# Nanobody variants against the RNA-binding protein KhpA

Target, KhpA from Actinomycetota: MAEAPAGEADGGQGLVAATLTYIAKALVEHPDDVEVSTSPGDGATTVFRLQVNNEDMGRVIGRHGRTARAIRQVTRAAAAKAGVSVYIEIVG

Starting nanobody, numbered sequentially along the chain: QVQLQESGGGLVQAGGSLRLSCAVSGISIRYYELYWYRQAPGKQRELVAIIINEVNADYADSAKGRFTISRDNTKNTVYLQMDNLKPEDTAVYYCNAENVMGEYWGQGTQVTVSS

Structure prediction before any mutation:
């Protein structure tokens, strides 16, 4: 429920989810509130929903969006390595 | 094919307001982070505002308190409400949509603020 299970066929999604979870927990004051889940997006894209405590949204977005961009860049590298198409939804 | 079309620019006196729109086709903006940038003559392009989702936004220091970015996913459009405009806000304003798959830019709309 809190996290979609990684299947054998989608082991690449597991890498993306683990990467997001690790980064988010390192950035926030409420790491136990960090949850990552997946759902289907448009086409072959998987939506990764990064849930954080609302008080931590500023840490995840960063000044002028710089942290959110860095999260996307690291996630793009993980997604490319795993061969999956990804969109990241950041919610509080 | 993806197209971002800005509108709503023009000439306005200092203290006035403008609302910029960026109509998007070819993608759904709900899967993108949305930005407004601006570029004045002879200057580097600078960030004005970002909206991550429907409620989370951030602004450059020069825009805080005067500008508001918003989005309407059903109209596939992003907006920049600009209030209390100053001559230093004169620039071409660009919308940008970005996610892990790539980014797209509009062609820009001119905003000119006279004193």
């Amino acid at each position: 429920m809190a996290e979609a299970p990684a299947g054998e066929a989608d082991g690449g999604q597991g890498l993306v989810a683990a990467t997001l979870t690790y980064i988010a927990k390192a950035l926030v004051e409420h790491p136990d509130d960090v949850e990552v889940s997946t759902s289907p997006g448009d086409g072959a894209t998987t939506v990764f929903r990064l849930q954080v405590n609302n008080e931590d949204m500023g840490r995840v977005i960063g000044r002028h969006g710089r942290t959110a961009r860095a999260i996307r860049q690291v996630t793009r590298a993980a997604a490319a390595k795993a061969g999956v198409s990804v969109y990241i939804e950041i919610v509080g | 094919q993806v197209q971002l079309q800005e509108s709503g620019g023009g000439l306005v006196q200092a203290g006035g307001s403008l609302r910029l729109s960026c109509a998007v086709s070819g993608i759904s903006i709900r899967y993108y982070e949305l930005y407004w940038y601006r570029q004045a003559p002879g200057k580097q392009r600078e960030l004005v505002a970002i909206i991550i989702n429907e409620v989370n936004a951030d602004y450059a220091d020069s825009a805080k308190g005067r500008f508001t970015i918003s989005r309407d996913n059903t109209k596939n459009t992003v907006y920049l409400q600009m209030d209390n405009l100053k001559p230093e806000d004169t620039a071409v304003y660009y919308c940008n949509a970005e996610n892990v798959m790539g980014e797209y830019w509009g062609q820009g709309t001119q905003v000119t603020v006279s004193s």

Every structure and binding outcome described here was computed rather than measured.

## Round 1: Y31R, Y35V, Y59F

In the binder's CDR1, Y31 lay against target D42, V47 and Y87, and Y35 hydrogen-bonded to target R69 and R72. In CDR2, Y59 grazed target H64. In terms of predicted binding, these mutations were a step backward from the starting design. No reliable binding pose emerged, perhaps because the CDR1 aromatic rings were lost.

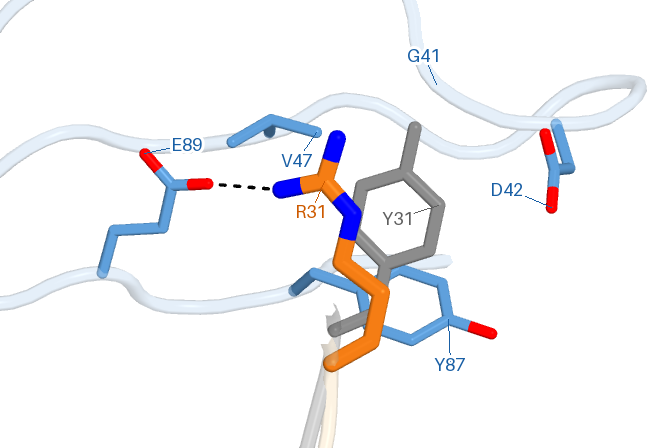
Y31R, with the old side chain in gray, the new one in orange, and target residues including D42, V47 and Y87 in blue. Only one of the repeated predictions is pictured each time, with dashes for its possible hydrogen bonds; only those that persist from model to model count as bonds in the text.

## Round 2: Y31R, I52N, N53L

Here Y31R accompanied mutations in CDR2, where I52 rested on target I61 and I90, and N53 hydrogen-bonded to the backbone of target I90. Against the running best, the variant lost on predicted affinity. It could not be placed with confidence. Reversing the polarity of both CDR2 side chains may have hurt, as may the arginine.

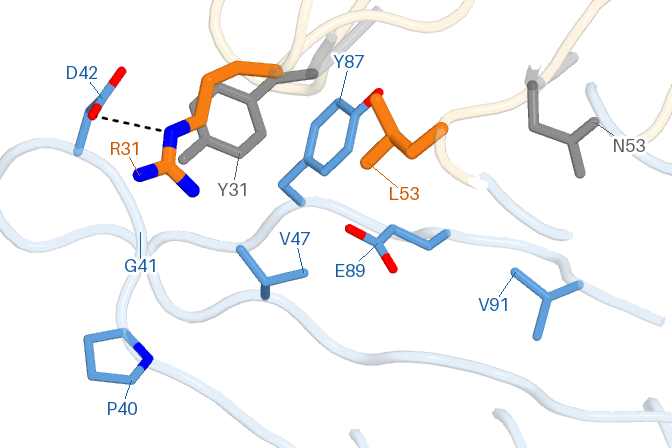
Y31R and N53L with target D42, V47, Y87, E89 and V91.

## Round 3: D58G

D58, in CDR2, hydrogen-bonded to the backbone of target H64. With the running best as the baseline, D58G lowered predicted affinity, and the pose became uncertain. Glycine removes the carboxylate and loosens the main chain, which plausibly weakened the hold on this target loop.

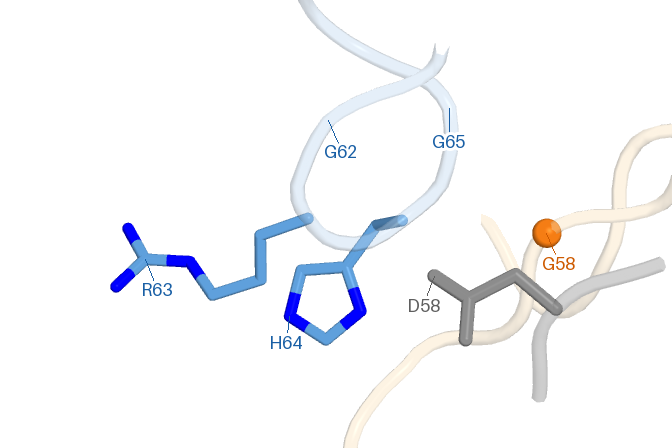
D58G beside target G62, R63, H64 and G65.

## Round 4: S28T

S28, in CDR1, only brushed target D42. For predicted binding, S28T was neither a gain nor a loss, and it was not kept. T28 hydrogen-bonded to target D42, and binder E98 gained a salt bridge to target R69. However, binder Y35 lost its hydrogen bonds to target R69 and R72, and E98 its packing against the latter, so the changes may have cancelled.

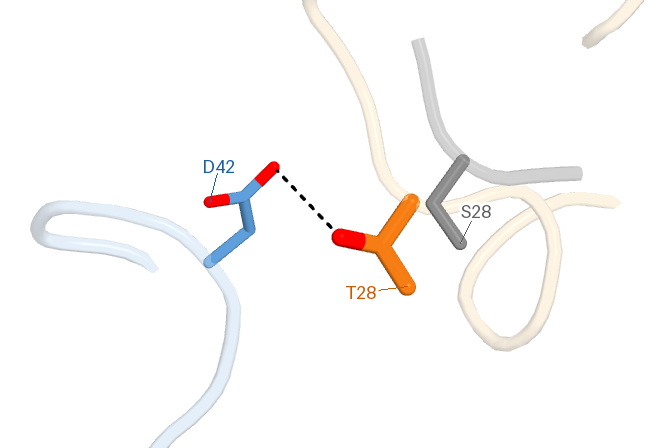
S28T beside target D42.

## Round 5: Y31W

This mutation enlarged the binder ring that lay against target D42, V47 and Y87. Against the running best, Y31W tied on predicted affinity and was set aside. Tryptophan kept target V47 and Y87 but lost D42, suggesting that another aromatic could serve here, with no benefit from extra size.

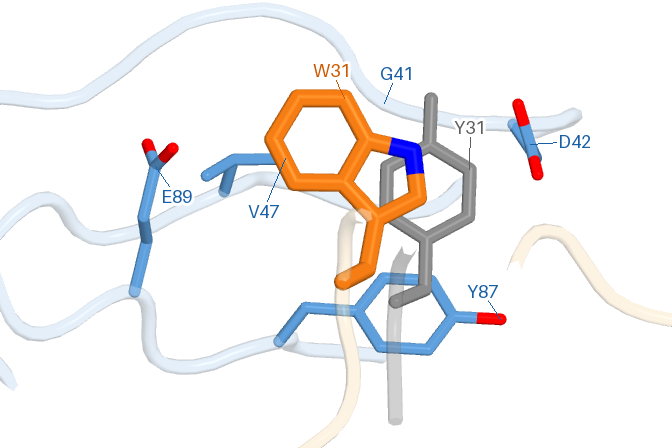
Y31W with target D42, V47, Y87 and E89.

## Round 6: Y35N, D58P, N99K

Binder Y35 engaged target R69 and R72, binder D58 held the target H64 backbone, and N99 in CDR3 leaned on target Y87. Relative to the running best, the mutations lowered computed affinity. No trustworthy pose resulted. Asparagine may be too short to reach the arginines, and proline cannot reproduce aspartate's hydrogen bond, but the effects were not separable.

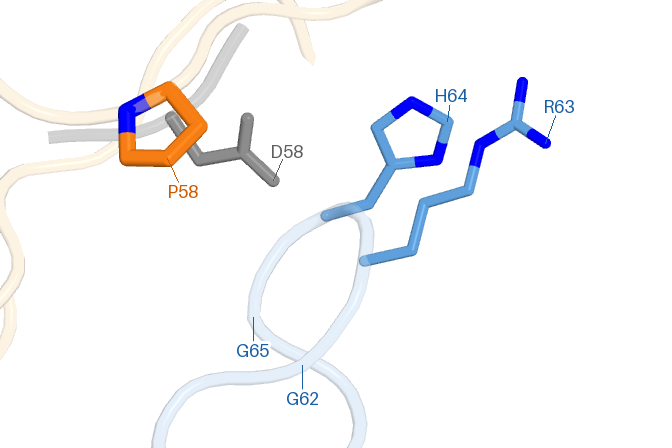
D58P, overlaid on the earlier design's pose, with target G62 through G65.

## Round 7: S28D, Y35L, V100W

Binder S28 skimmed target D42, binder Y35 bonded to target R69 and R72, and V100 in CDR3 nestled among target R72, V86 and I88. In terms of modelled binding, this combination was a step backward. Without a dependable pose, charge repulsion at position 28, the lost hydroxyl at 35 and crowding at 100 all remained possible causes.

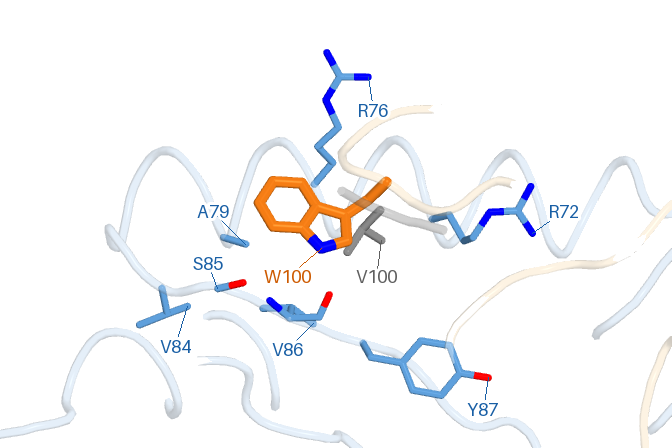
V100W, overlaid on the earlier design's pose, with target R72, R76, V86 and Y87.

## Round 8: S28K, N56R, Y59M

N56, in CDR2, sat against target M57 and I61, while binder S28 and Y59 scarcely reached target D42 and H64, respectively. The variant tied with the running best on predicted affinity and was not retained. K28 now lay against target D42, R56 and M59 kept their predecessors' contacts, and binder E33 gained a backbone hydrogen bond to target Y87. These positions appeared to have room for long, flexible side chains.

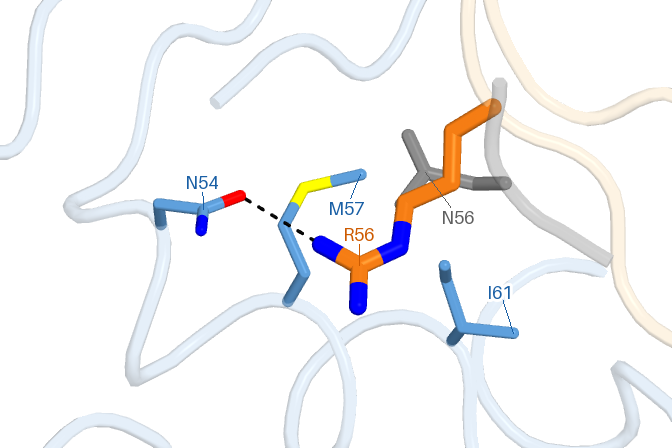
N56R with target N54, M57 and I61.

## Round 9: I52L

Binder I52 made hydrophobic contact with target I61 and I90. With the running best as the baseline, I52L lowered expected affinity, leaving no convincing pose. Leucine matches isoleucine in size and differs in branching, so this patch probably selects for shape as well as hydrophobicity.

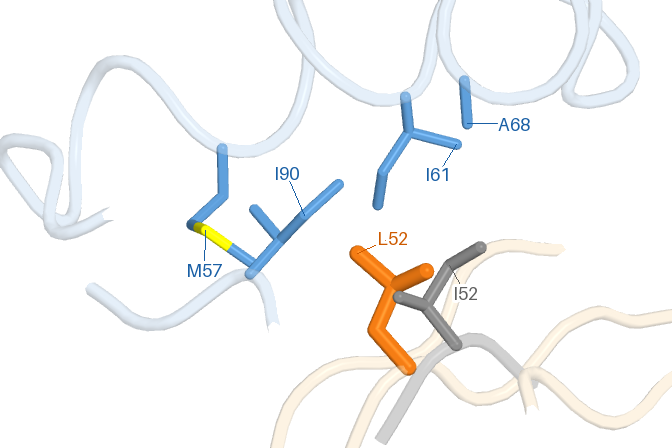
I52L with target M57, I61, A68 and I90.

## Round 10: V100Y

Binder V100 sat between R72 on a target helix and V86 and I88 on a target strand. For predicted binding, V100Y was a step back from the running best. The complex was poorly defined. Since the tryptophan-containing variant had also lost, the likely reading was that this groove is too tight for an aromatic ring.

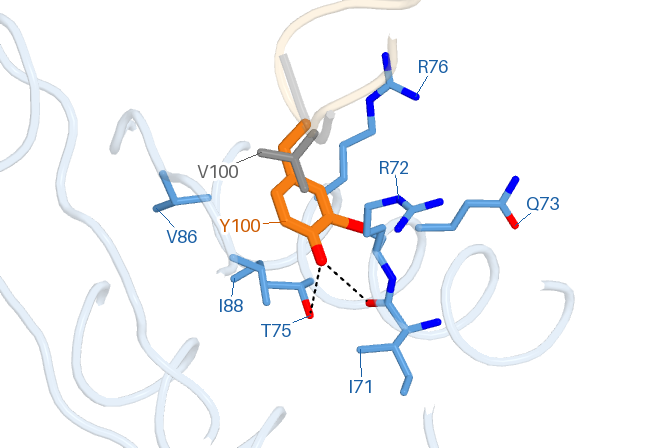
V100Y among target R72, T75, R76, V86 and I88.

## Round 11: S28T, Y31H, E33Q

Within CDR1, S28 grazed target D42, Y31 covered target D42, V47 and Y87, and E33 formed a salt bridge with target R72. Against the running best, this variant won on predicted affinity by a wide margin, and all three mutations were carried forward.

T28 hydrogen-bonded to target D42 through both backbone and side chain. H31 stayed against target V47 and Y87 and added a hydrogen bond to target E89. Q33 still lay along target R72, with a hydrogen bond replacing the salt bridge. Elsewhere, binder Y32 met target Y87, while target R69 traded its packing against binder Y35 for packing against binder E98 and a salt bridge with binder E103.

Histidine seemed to suit a strand that presents an aromatic and an acid side by side, and neutral glutamine may have eased repulsion among the binder's carboxylates. S28T alone had tied, so the gain probably needed at least one of its companions.

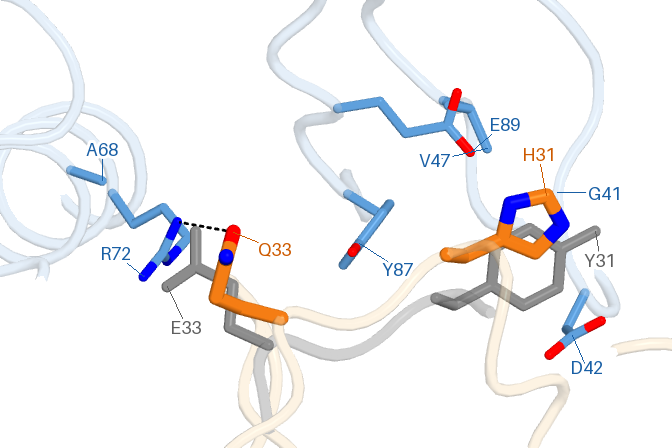
Y31H and E33Q with target D42, V47, R72, Y87 and E89.

## Round 12: Y35W, N56Y, D58E

In the new running best, Y35 hydrogen-bonded to target R72, while N56 and D58 only skimmed target M57 and H64, respectively. From that baseline, the mutations lowered predicted affinity. W35 lay against target H64 and G65 instead, and Y56 covered target M57 and I61. E58 touched target R63 and bonded to the target H64 backbone, and binder E98 gained a salt bridge to target R69. These added contacts did not explain the decline, though losing the Y35 hydrogen bond may have contributed.

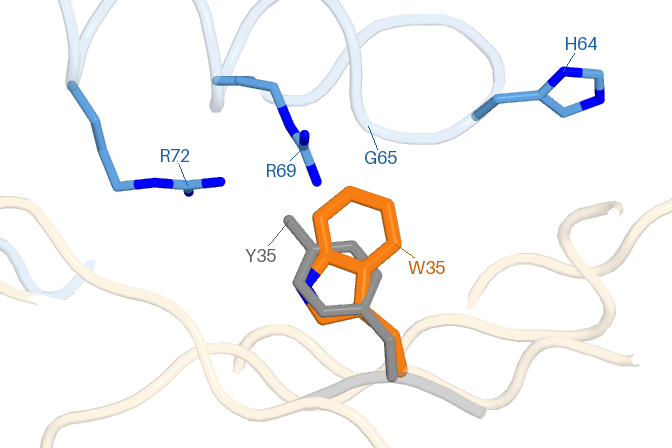
Y35W with target H64, G65, R69 and R72.

## Round 13: H31Y, Q33E, M101I

Binder H31 and Q33, hydrogen-bonded to target E89 and R72 respectively, reverted to their starting residues. M101, which lay along target S85 and V86 from CDR3, became isoleucine. In terms of predicted binding, this was a large step backward. No credible pose remained. That fitted a role for H31 or Q33 in the earlier gain, although M101I could also have hurt.

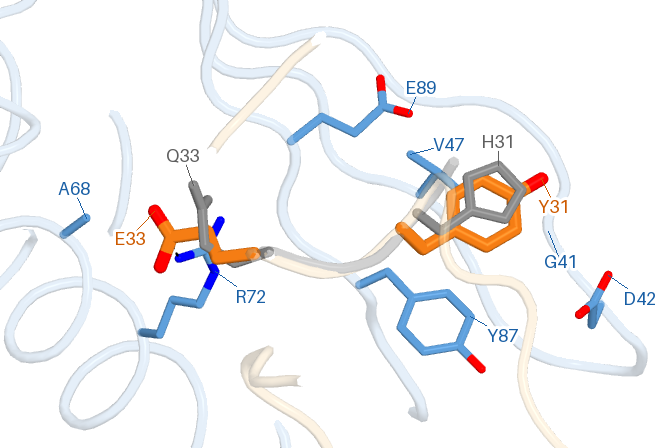
H31Y and Q33E with target D42, V47, R72, Y87 and E89.

## Round 14: I52F

Binder I52 now rested on target I61. Against the running best, I52F lost on computed affinity. The ring kept that contact and reached target G65, but binder E98 no longer packed against target R72. The extra bulk may have shifted the binder, consistent with a preference for isoleucine's shape here.

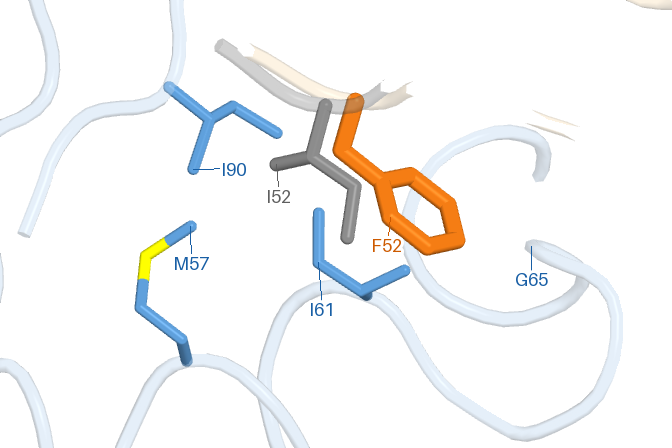
I52F with target M57, I61, G65 and I90.

## Round 15: I50S, M101V, G102Y

I50 in CDR2 brushed target G65, while in CDR3, M101 lay along target S85 and V86 and G102 just reached target R76. Compared with the running best, the mutations sharply lowered predicted affinity. The binder had no well-defined placement. A branched residue at 101 and the loss of glycine may have distorted CDR3, but I50S could equally have been responsible.

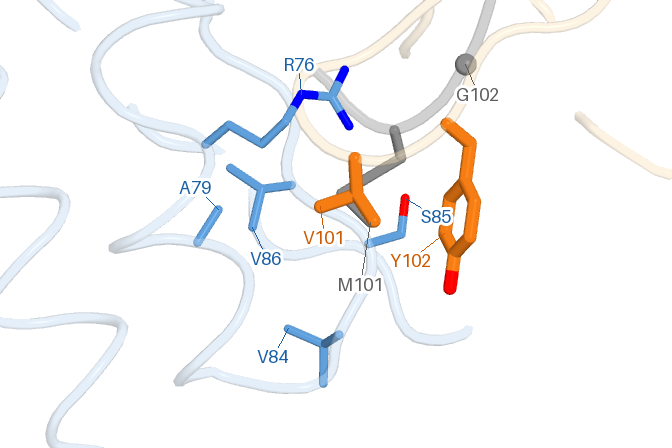
M101V and G102Y with target R76, A79, V84, S85 and V86.

## Round 16: H31G, Y35E, M101Y

Binder H31 engaged target V47, Y87 and E89, binder Y35 bonded to target R72, and binder M101 touched target S85 and V86. For modelled binding, these mutations were a major step backward, and the pose was unreliable. Glycine cannot supply histidine's ring contacts, and E35 may have added unwelcome charge near binder E98, though no mutation could be singled out.

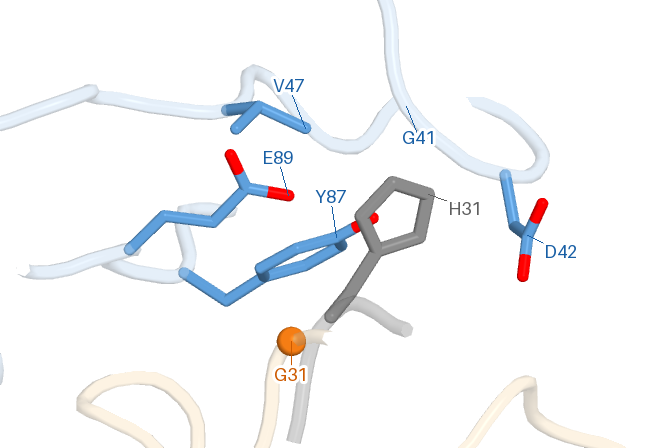
H31G with target D42, V47, Y87 and E89.

## Round 17: Y32F

Y32, in CDR1, leaned on target Y87. Against the running best, Y32F won on predicted affinity and was carried forward. Phenylalanine preserved the contact, and binder D58 settled against target H64. The hydroxyl was apparently dispensable, and removing it may have made the ring cheaper to bury, though the contacts alone did not establish why.

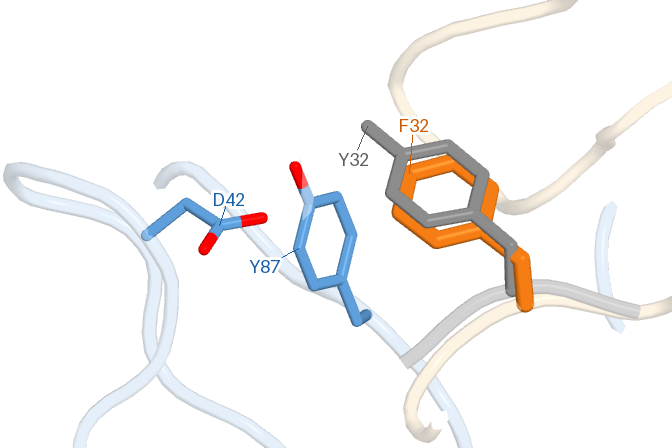
Y32F with target D42 and Y87.

## Round 18: H31Y, E98Q, M101A

Binder H31 hydrogen-bonded to target E89. In CDR3, E98 lay against target R69 and formed a salt bridge with target R72, and M101 covered target S85 and V86. With the running best as the baseline, the mutations greatly lowered predicted affinity and were dropped.

Y31 touched target D42, V47, Y87 and E89 but lacked histidine's hydrogen bond, and Q98 held target R72 by hydrogen bonding alone. A101 made a backbone-to-backbone hydrogen bond with target V86 and touched target Y87. The lost side-chain interactions probably outweighed these additions.

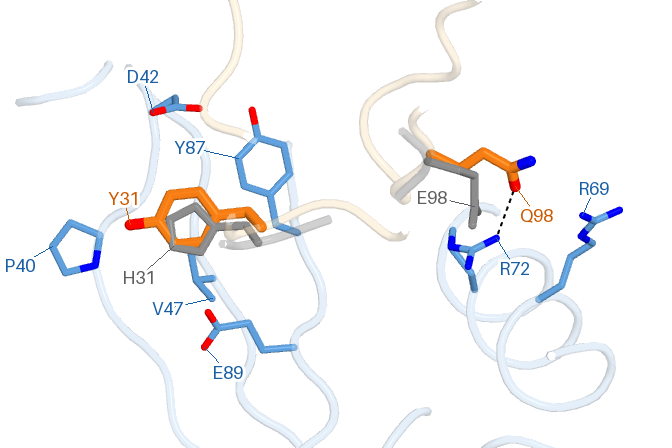
H31Y and E98Q with target D42, V47, R69, R72, Y87 and E89.

## The best design and what the predictions favored

The best design came from round 17 and carried S28T, Y31H, Y32F and E33Q. Its predicted binding was far better than the starting design's, and its interface was modelled with moderate confidence.

Final sequence: QVQLQESGGGLVQAGGSLRLSCAVSGITIRHFQLYWYRQAPGKQRELVAIIINEVNADYADSAKGRFTISRDNTKNTVYLQMDNLKPEDTAVYYCNAENVMGEYWGQGTQVTVSS

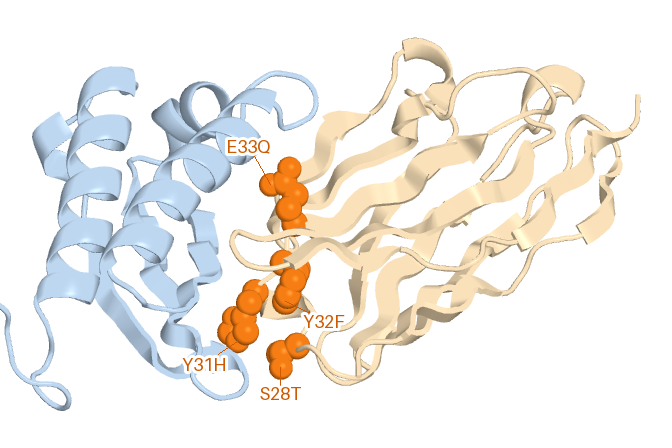
The final complex, with the target in pale blue, the binder in pale orange and the side chains that differ from the start as orange spheres.

Against the target's strands, the predictions favored a CDR1 combining rings with well-placed hydrogen bonds: T28 at target D42, H31 across target V47, Y87 and E89, and F32 on target Y87. Only Y32F was shown to help as a single mutation. At target R69 and R72, they favored neutral hydrogen-bonding residues in CDR1, Q33 and Y35, with salt bridges supplied by E98 and E103 in CDR3.

The hydrophobic contacts favored compact, beta-branched side chains, with binder I52 on target I61 and binder V100 between the target's helix and strand. Binder N53, D58 and N99 offered short polar side chains to the target backbone at I90, H64 and I88, respectively, and binder M101 lay along target S85 and V86. The framework contacts, L47 with target H64 and D61 with target R63, went untested.

The clearest things to avoid in the binder, by these predictions, were leucine or phenylalanine at 52, glycine at 58 and tyrosine at 100. Every variant that replaced binder Y35 or M101 also lost, but always alongside other mutations, so the case for keeping those residues was less direct.